Scientist: The target is a DUF3253 domain-containing protein from a Planctomycetota bacterium.

Target sequence: MEHESASNNDIRDEIFRLLMGMKPGESICPSDVARGFGSKWRQLMTHVREVVTDMARDGAIEVTLRGELIDVEEVDLESIRGPLRIRLAQKPSDSH

Starting nanobody: EVQLVESGGGLVQAGGSLRLSCVASGIDLSTRIMAWYRQPPGNERDWVATIYKENTGYADSVKGRFTVSRDNAKNTLYLQMNSLEPEDTATYYCWDNWNGIWGQGTLVTVSS

Predicted starting complex, target first:
């Protein structure tokens, strides 16, 4: 679809489509998500990061920078310089 | 305590079908990221399929042949395997991504 705008649900669906097509623990970058919506994908980057933040708050995904987990409650993803990564969330094996 | 119990494995001829089941206790599958993995004899575990709510995903080697699903009323995860090939021979495990928990496995043998 070459549509320049996308709903929160459209972006959430694309994030899951990409992540579900790989094994748990593998990651994508936010631009991979935006590129699913056409050639003007850079215009969507802020919206993608907002949806990523919401999904991380819900516990569905995790965000990392250079391998280190980002706490989206303490860090604004728009303020980060560097290659963010997104993956399906994983809890430690000894959790209740 | 969380437990996952796989069943439905067996011997099947190439081209055949099997349906695997994974019955869960101690968790609600409807809210979990769940996966199927398989371990061919003498090899590492390989990812097969993942399900989370209405979303599903598959390894390239099984895409179009395998279908993951769940029955929330029975708290049971399924793997429908069609057009089986000898390369699908493995012990199949269900996996709870959130807790990092495996079942005991169910052996599938596909004969040529």
């Amino acid at each position: 679809m070459e549509h320049e705008s996308a709903s929160n649900n459209d972006i959430r669906d694309e994030i899951f489509r990409l992540l579900m097509g790989m094994k748990p623990g593998e990651s994508i970058c936010p631009s991979d998500v935006a590129r699913g919506f056409g050639s003007k994908w850079r215009q969507l980057m802020t919206h993608v990061r907002e949806v990523v933040t919401d999904m991380a708050r819900d516990g569905a995904i995790e965000v990392t920078l250079r391998g280190e987990l980002i706490d989206v409650e303490e860090v604004d993803l728009e303020s980060i310089r560097g290659p963010l990564r997104i993956r399906l969330a994983q809890k430690p094996s000894d959790s209740h | 305590e969380v437990q996952l119990v796989e069943s439905g494995g067996g011997l099947v001829q190439a081209g055949g079908s099997l349906r695997l089941s994974c019955v869960a206790s101690g968790i609600d599958l409807s809210t979990r990221i769940m996966a199927w993995y398989r371990q061919p004899p003498g090899n590492e575990r390989d990812w097969v399929a993942t399900i989370y709510k209405e979303n599903t995903g598959y390894a390239d080697s099984v895409k179009g042949r395998f279908t993951v699903s769940r029955d929330n009323a029975k708290n049971t995860l399924y793997l429908q395997m069609n057009s089986l090939e000898p390369e699908d021979t493995a012990t199949y495990y269900c996996w709870d991504n959130w807790n990092g928990i495996w079942g005991q496995g169910t052996l599938v043998t596909v004969s040529s």

Colleague: All the structures and outcomes here are computed predictions about the binding interface, not measurements.

Scientist: The first mutant has glutamine in place of the binder's Asn55, numbering straight along the chain. That CDR2 asparagine rests against the target's Phe16 and Met20. How does the swap affect the predicted favourability of binding?

Colleague: It is essentially unaffected. Gln55 meets the same two residues, so lengthening the amide side chain seems to add nothing. The starting design remains the template.

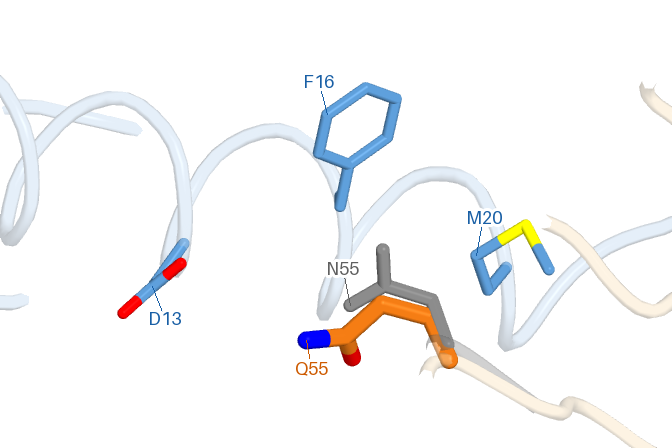
Glutamine in place of Asn55 near the target's Asp13, Phe16 and Met20, with the old side chain gray, the new one orange and target residues blue. In every panel, a dashed line is a polar contact in that particular model; only those that persist from model to model count as bonds in the text.

Scientist: In CDR3, Trp98 lies against the target's Ala89 and makes a backbone-to-backbone hydrogen bond with Lys91. Does asparagine in its place leave affinity intact?

Colleague: Predicted affinity actually increases. Asn98 gives up both contacts and sits against the target's Pro92. A compact polar residue may fit this loop more comfortably than a bulky indole. This mutant becomes the template.

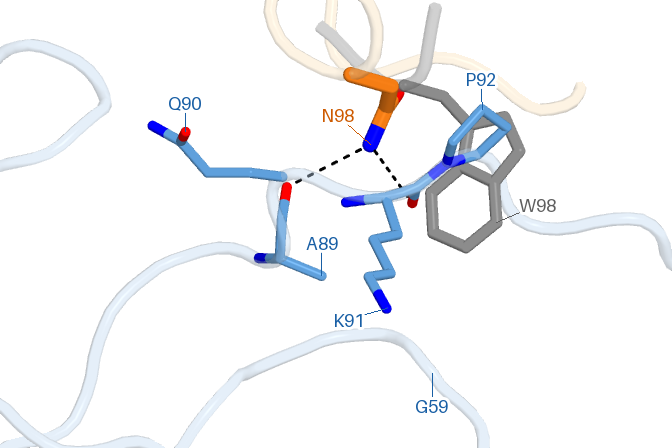
Asparagine in place of Trp98, with the target's Ala89, Gln90, Lys91 and Pro92.

Scientist: Gly57 in CDR2 only grazes the target's Met20. Will proline in its place let the binder engage more strongly?

Colleague: No, far less strongly in the prediction. The binder adopts a different pose, with Pro57 against the target's Phe16. Proline restricts the backbone and adds bulk, and this position may need glycine's flexibility or small size.

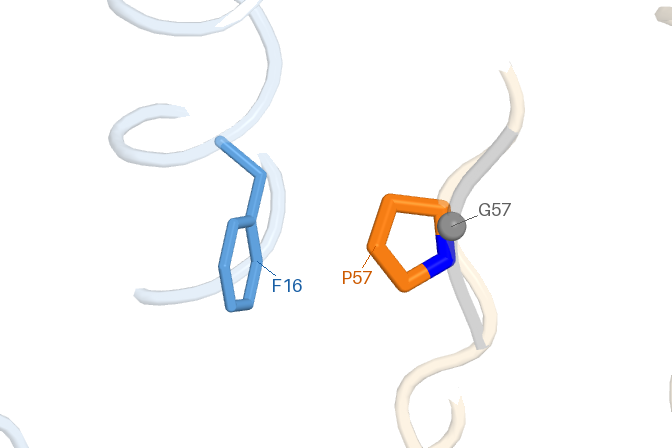
Proline in place of Gly57, with the two binders overlaid beside the target's Phe16.

Scientist: Evaluate lysine in place of Tyr52, a CDR2 residue that contacts the target's Phe16 and Ala60. Better binder, worse or equivalent?

Colleague: A much worse predicted binder, with no reliable pose. A flexible, charged chain is probably a poor substitute for an aromatic ring on this hydrophobic patch.

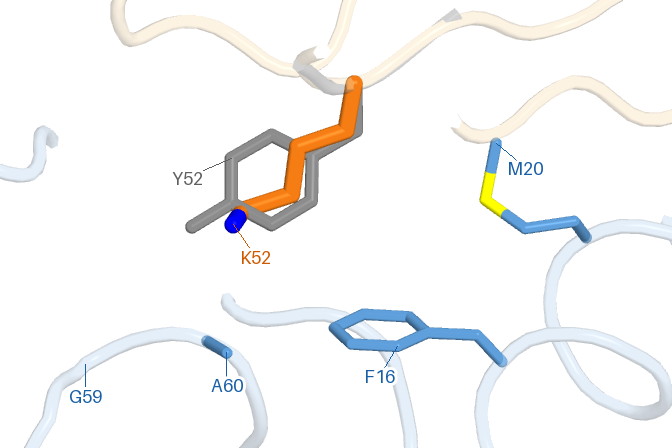
Lysine in place of Tyr52, overlaid on the template's pose near the target's Phe16, Met20 and Ala60.

Scientist: And leucine in place of that same Tyr52, over the target's Phe16 and Ala60? What happens to the favourability of binding?

Colleague: It is predicted to fall sharply. Leu52 still reaches Phe16 but not Ala60, and the binder's Asn98 loses the target's Pro92. Hydrophobicity alone seems insufficient, so the ring's reach and flat shape probably matter. Tyr52 stays.

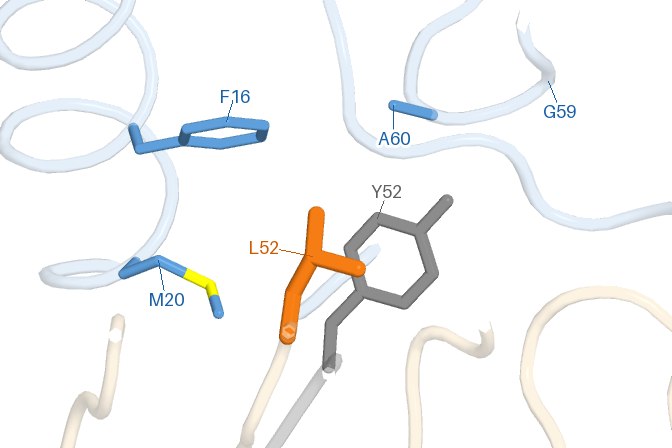
Leucine in place of Tyr52, with the target's Phe16, Met20, Gly59 and Ala60.

Scientist: Asn97 in CDR3 touches the target's Pro24 and hydrogen-bonds to the backbone of Ala89. Is affinity intact with tyrosine in its place?

Colleague: More than intact: it is predicted to rise. Tyr97 lies against the target's Pro24, Gly25, Leu88, Ala89 and Gln90. It hydrogen-bonds to Leu88's backbone, and its own backbone bonds to Gln90. Elsewhere, the binder's Thr50 gains the target's Pro24, while Tyr52 loses Ala60 and Asn55 loses Phe16. A ring that bridges two stretches of the target and also offers a hydroxyl likely outweighs those losses. This is the new template.

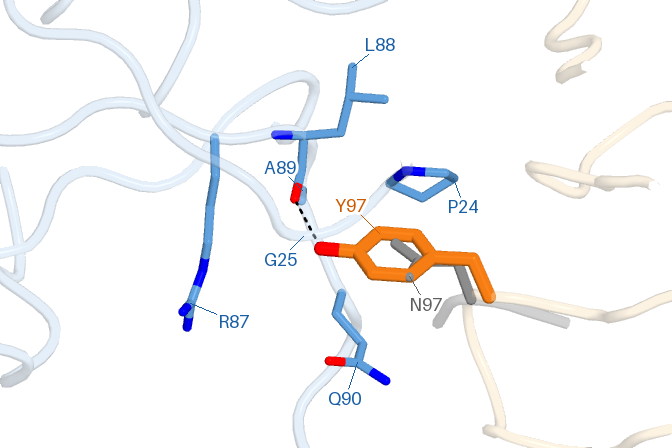
Tyrosine in place of Asn97, among the target's Pro24, Gly25, Arg87, Leu88, Ala89 and Gln90.

Scientist: Take tyrosine in place of Gly57, which still just brushes the target's Met20. Will the binder engage more strongly?

Colleague: No, it is expected to engage far less strongly, and no dependable pose emerges. As with proline, the added bulk may not fit, or the backbone may need a shape that glycine adopts most easily.

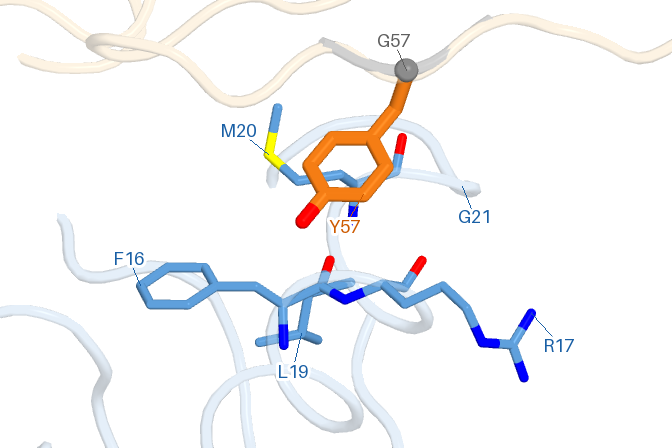
Tyrosine in place of Gly57, overlaid on the template's pose near the target's Phe16, Arg17, Leu19, Met20 and Gly21.

Scientist: Asn99 in CDR3 has no lasting contact with the target. How does glycine in its place rate: better, worse or equivalent?

Colleague: Far worse in the prediction, which finds no convincing placement for the binder. The contacts don't explain this. Asn99 may help shape the loop that presents Tyr97 and Asn98.

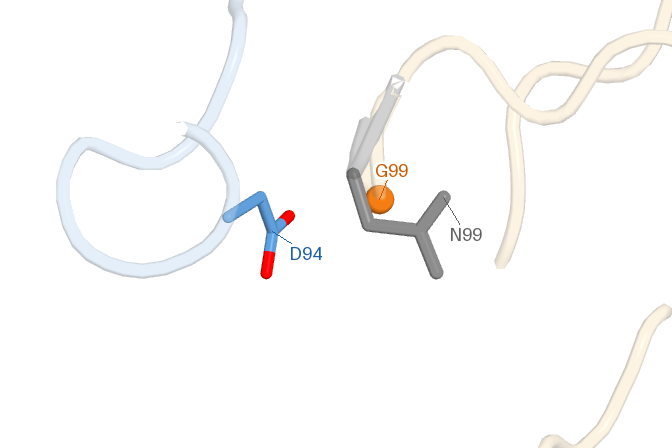
Glycine in place of Asn99, overlaid on the template's pose near the target's Asp94.

Scientist: Its neighbour Gly100 also makes no consistent target contact. How does alanine in its place affect the favourability of binding?

Colleague: Computed favourability drops steeply, and the pose becomes uncertain. Again no lost contact accounts for it. Perhaps CDR3 bends here in a way that even a methyl group hinders.

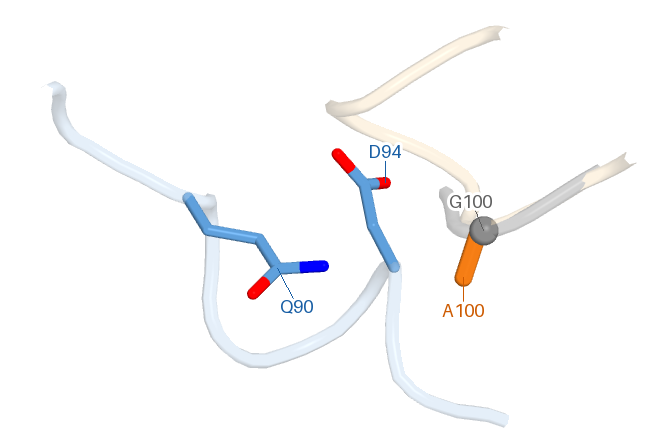
Alanine in place of Gly100, overlaid on the template's pose near the target's Gln90 and Asp94.

Scientist: Does serine in place of Gly57, at the edge of the target's Met20, leave affinity intact?

Colleague: No, predicted affinity drops a long way, with no settled pose. Proline, tyrosine and now little serine all fare badly, which suggests a need for glycine itself, either for its backbone freedom or because there is almost no room.

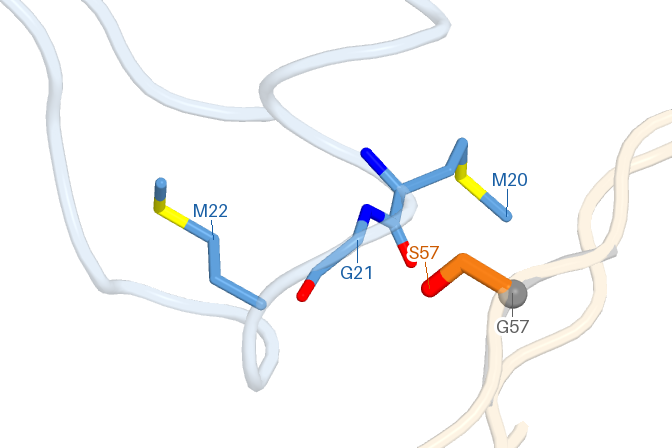
Serine in place of Gly57, overlaid on the template's pose near the target's Met20, Gly21 and Met22.

Scientist: Thr50 in CDR2 sits against the target's Met20 and Pro24. Will valine in its place give stronger engagement?

Colleague: No, the modelled engagement is much weaker, and no pose is trustworthy. Valine is nearly the same shape, with a methyl where threonine has a hydroxyl. That hydroxyl may support the binder's own structure, but the target contacts don't reveal a role for it.

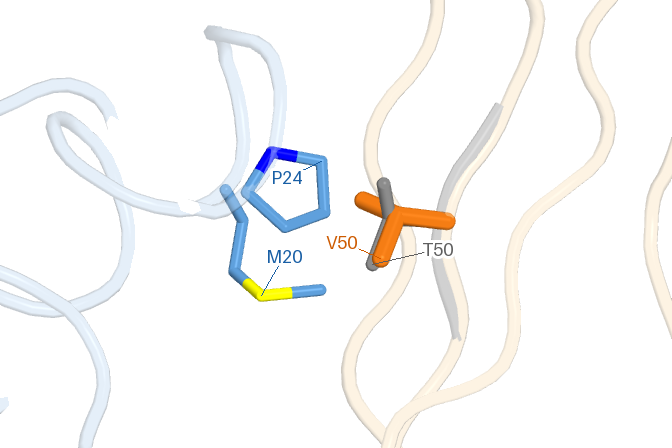
Valine in place of Thr50, overlaid on the template's pose near the target's Met20 and Pro24.

Scientist: Evaluate aspartate in place of Tyr97, which spans the target's Pro24, Gly25 and Leu88 to Gln90 and makes hydrogen bonds there. Better, worse or equivalent?

Colleague: Predicted to be much worse. Asp97 keeps only Pro24. The binder's Asn55 regains the target's Phe16, but Thr50 loses Pro24, and Asn98 loses a hydrogen bond it makes to Ala89's backbone in the template. Aspartate is probably too short to bridge the site, and its charge is ill suited to nonpolar side chains and backbone carbonyls.

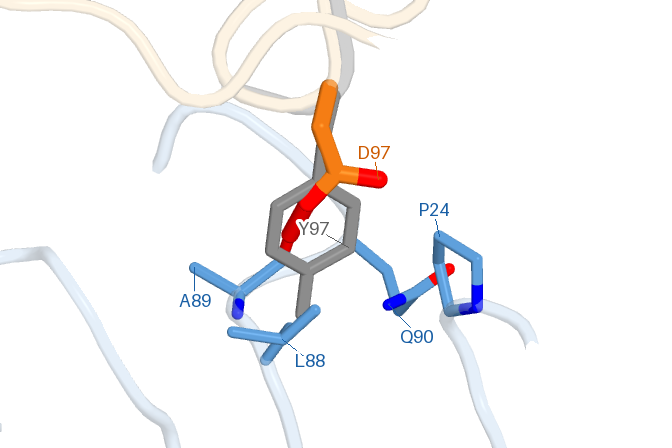
Aspartate in place of Tyr97, with the two binders overlaid near the target's Pro24, Leu88, Ala89 and Gln90.

Scientist: What about arginine in place of Asn99, the CDR3 residue with no regular target partner? How is the favourability of binding affected?

Colleague: It goes down heavily in the prediction, leaving no well-defined pose. Both removing this side chain and making it long and charged are costly. That fits a loop-shaping role for asparagine, though it remains an inference.

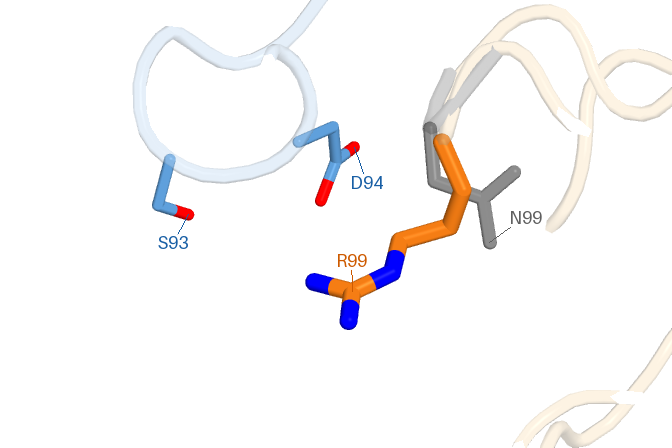
Arginine in place of Asn99, overlaid on the template's pose near the target's Ser93 and Asp94.

Scientist: Asn98 hydrogen-bonds to the backbone of the target's Ala89 in the template. Does affinity hold with alanine in its place?

Colleague: No, the expected affinity falls sharply, and the binder has no reliable placement. So asparagine's advantage over tryptophan is probably more than small size. Its amide can hydrogen-bond to the target's backbone, which alanine's methyl cannot.

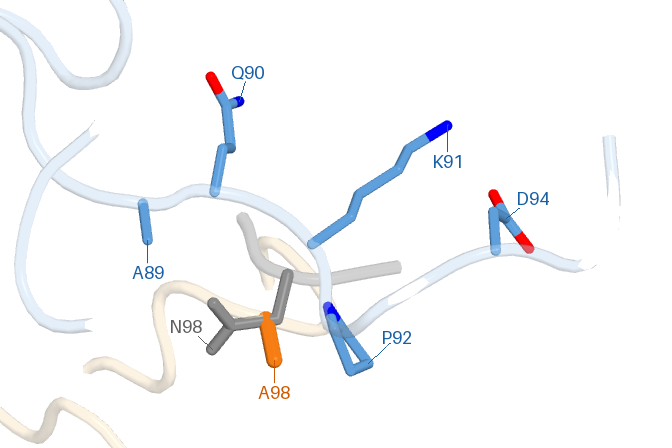
Alanine in place of Asn98, with the target's Ala89, Gln90, Lys91, Pro92 and Asp94.

Scientist: Ala35 in CDR1 makes only glancing contact with the target's Pro24. Will glutamate in its place let the binder engage more strongly?

Colleague: No, far less strongly by the prediction, with no credible pose. Glutamate would likely push a larger, charged group into a tight nonpolar space around that proline.

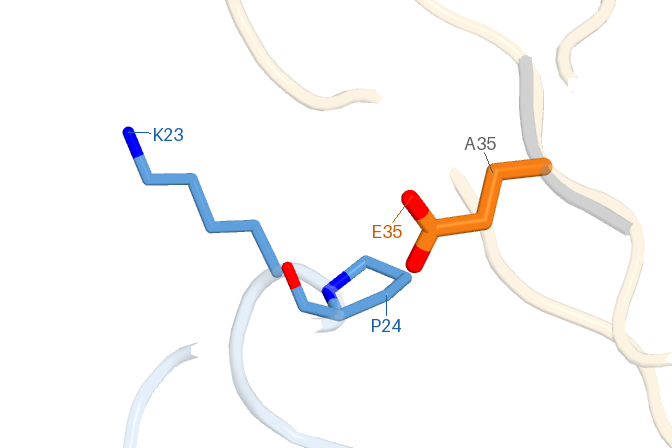
Glutamate in place of Ala35, overlaid on the template's pose near the target's Lys23 and Pro24.

Scientist: Evaluate isoleucine in place of Tyr97, the ring between the target's Pro24 and Leu88 to Gln90. Better, worse or equivalent?

Colleague: A far worse predicted binder. The pose shifts, and Ile97 merely skims the target's Pro24 and Leu88 to Lys91. The binder's Ile33 picks up Ala60, but Thr50 and Trp95 both lose Pro24. Since asparagine, aspartate and isoleucine all trail tyrosine, the site seems to reward a long, flat side chain with a polar tip.

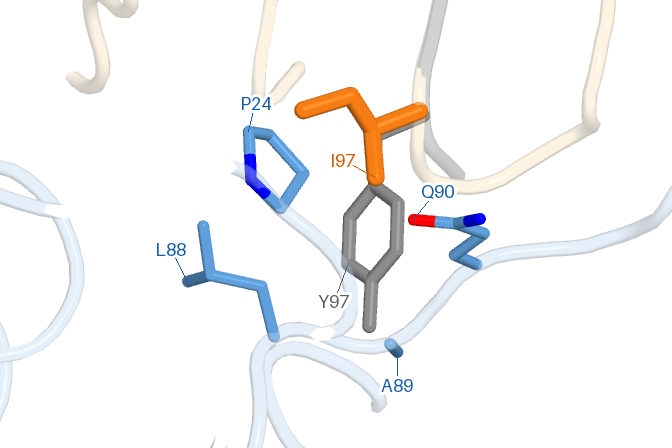
Isoleucine in place of Tyr97, with the two binders overlaid near the target's Pro24, Leu88, Ala89 and Gln90.

Scientist: Lys53 in CDR2 has no persistent contact with the target. How does glutamine in its place affect the favourability of binding?

Colleague: It is predicted to go up, and this mutant becomes the template. Gln53 makes no steady target contact either, so the contacts leave the gain unexplained. Removing a positive charge might alter longer-range electrostatics or the loop's shape.

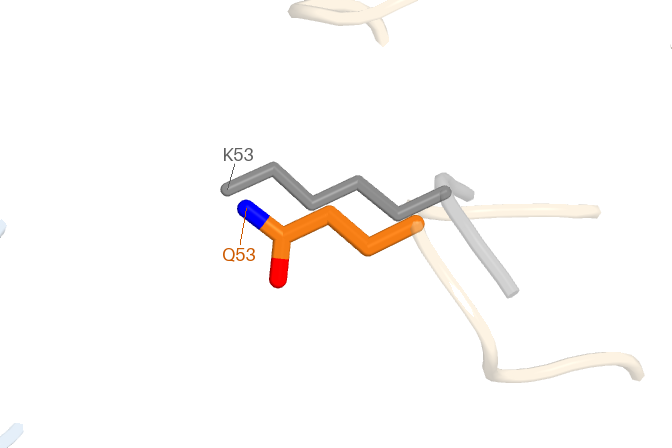
Glutamine in place of Lys53, with no target residue close enough to be drawn.

Scientist: Which design comes out best overall?

Colleague: The one with asparagine in place of Trp98, tyrosine in place of Asn97 and glutamine in place of Lys53. It is predicted to bind far better than the starting nanobody, though confidence in its modelled interface is only moderate.

Final sequence: EVQLVESGGGLVQAGGSLRLSCVASGIDLSTRIMAWYRQPPGNERDWVATIYQENTGYADSVKGRFTVSRDNAKNTLYLQMNSLEPEDTATYYCWDYNNGIWGQGTLVTVSS

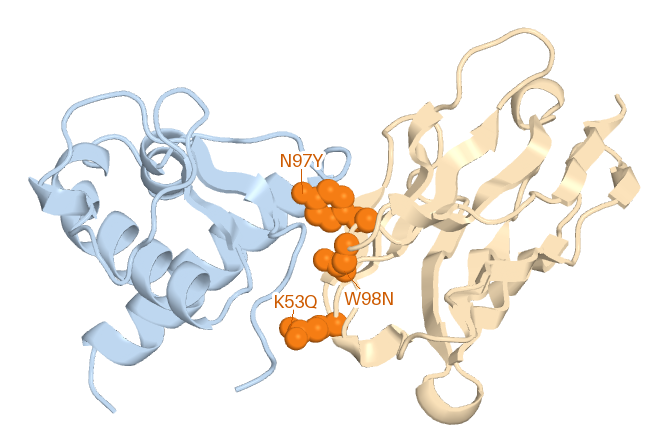
The whole final complex, with the target pale blue, the binder pale orange and the side chains that differ from the start as orange spheres.

Scientist: So what does this target want from a binder?

Colleague: The predictions favour covering a mostly nonpolar surface while hydrogen-bonding to the backbone beside it. In the final design, the binder's Tyr52 and Asn55 cover the target's helical Phe16 and Met20, and Thr50 meets Met20 and Pro24. Position 52 prefers its aromatic ring, 50 prefers threonine to valine, and 55 accepts either amide. The binder's Trp47 lies along the target's Gly21 to Pro24, Trp95 meets Pro24 and Ile33 meets Leu88, though no swap tests those three.

In CDR3, the predictions favour tyrosine at 97, bridging the target's Pro24 to Leu88, Ala89 and Gln90. They favour a small amide at 98, which ends up hydrogen-bonding to the backbone of Ala89 and Gln90 and resting on Pro92. Away from the contacts, they prefer glutamine to lysine at 53.

They argue against the charged swaps tried at binder positions 35, 52, 97 and 99, and against trading either interface tyrosine for an aliphatic side chain. They also favour keeping Gly57, Asn99 and Gly100, which hardly touch the target but may hold the binding loops in shape.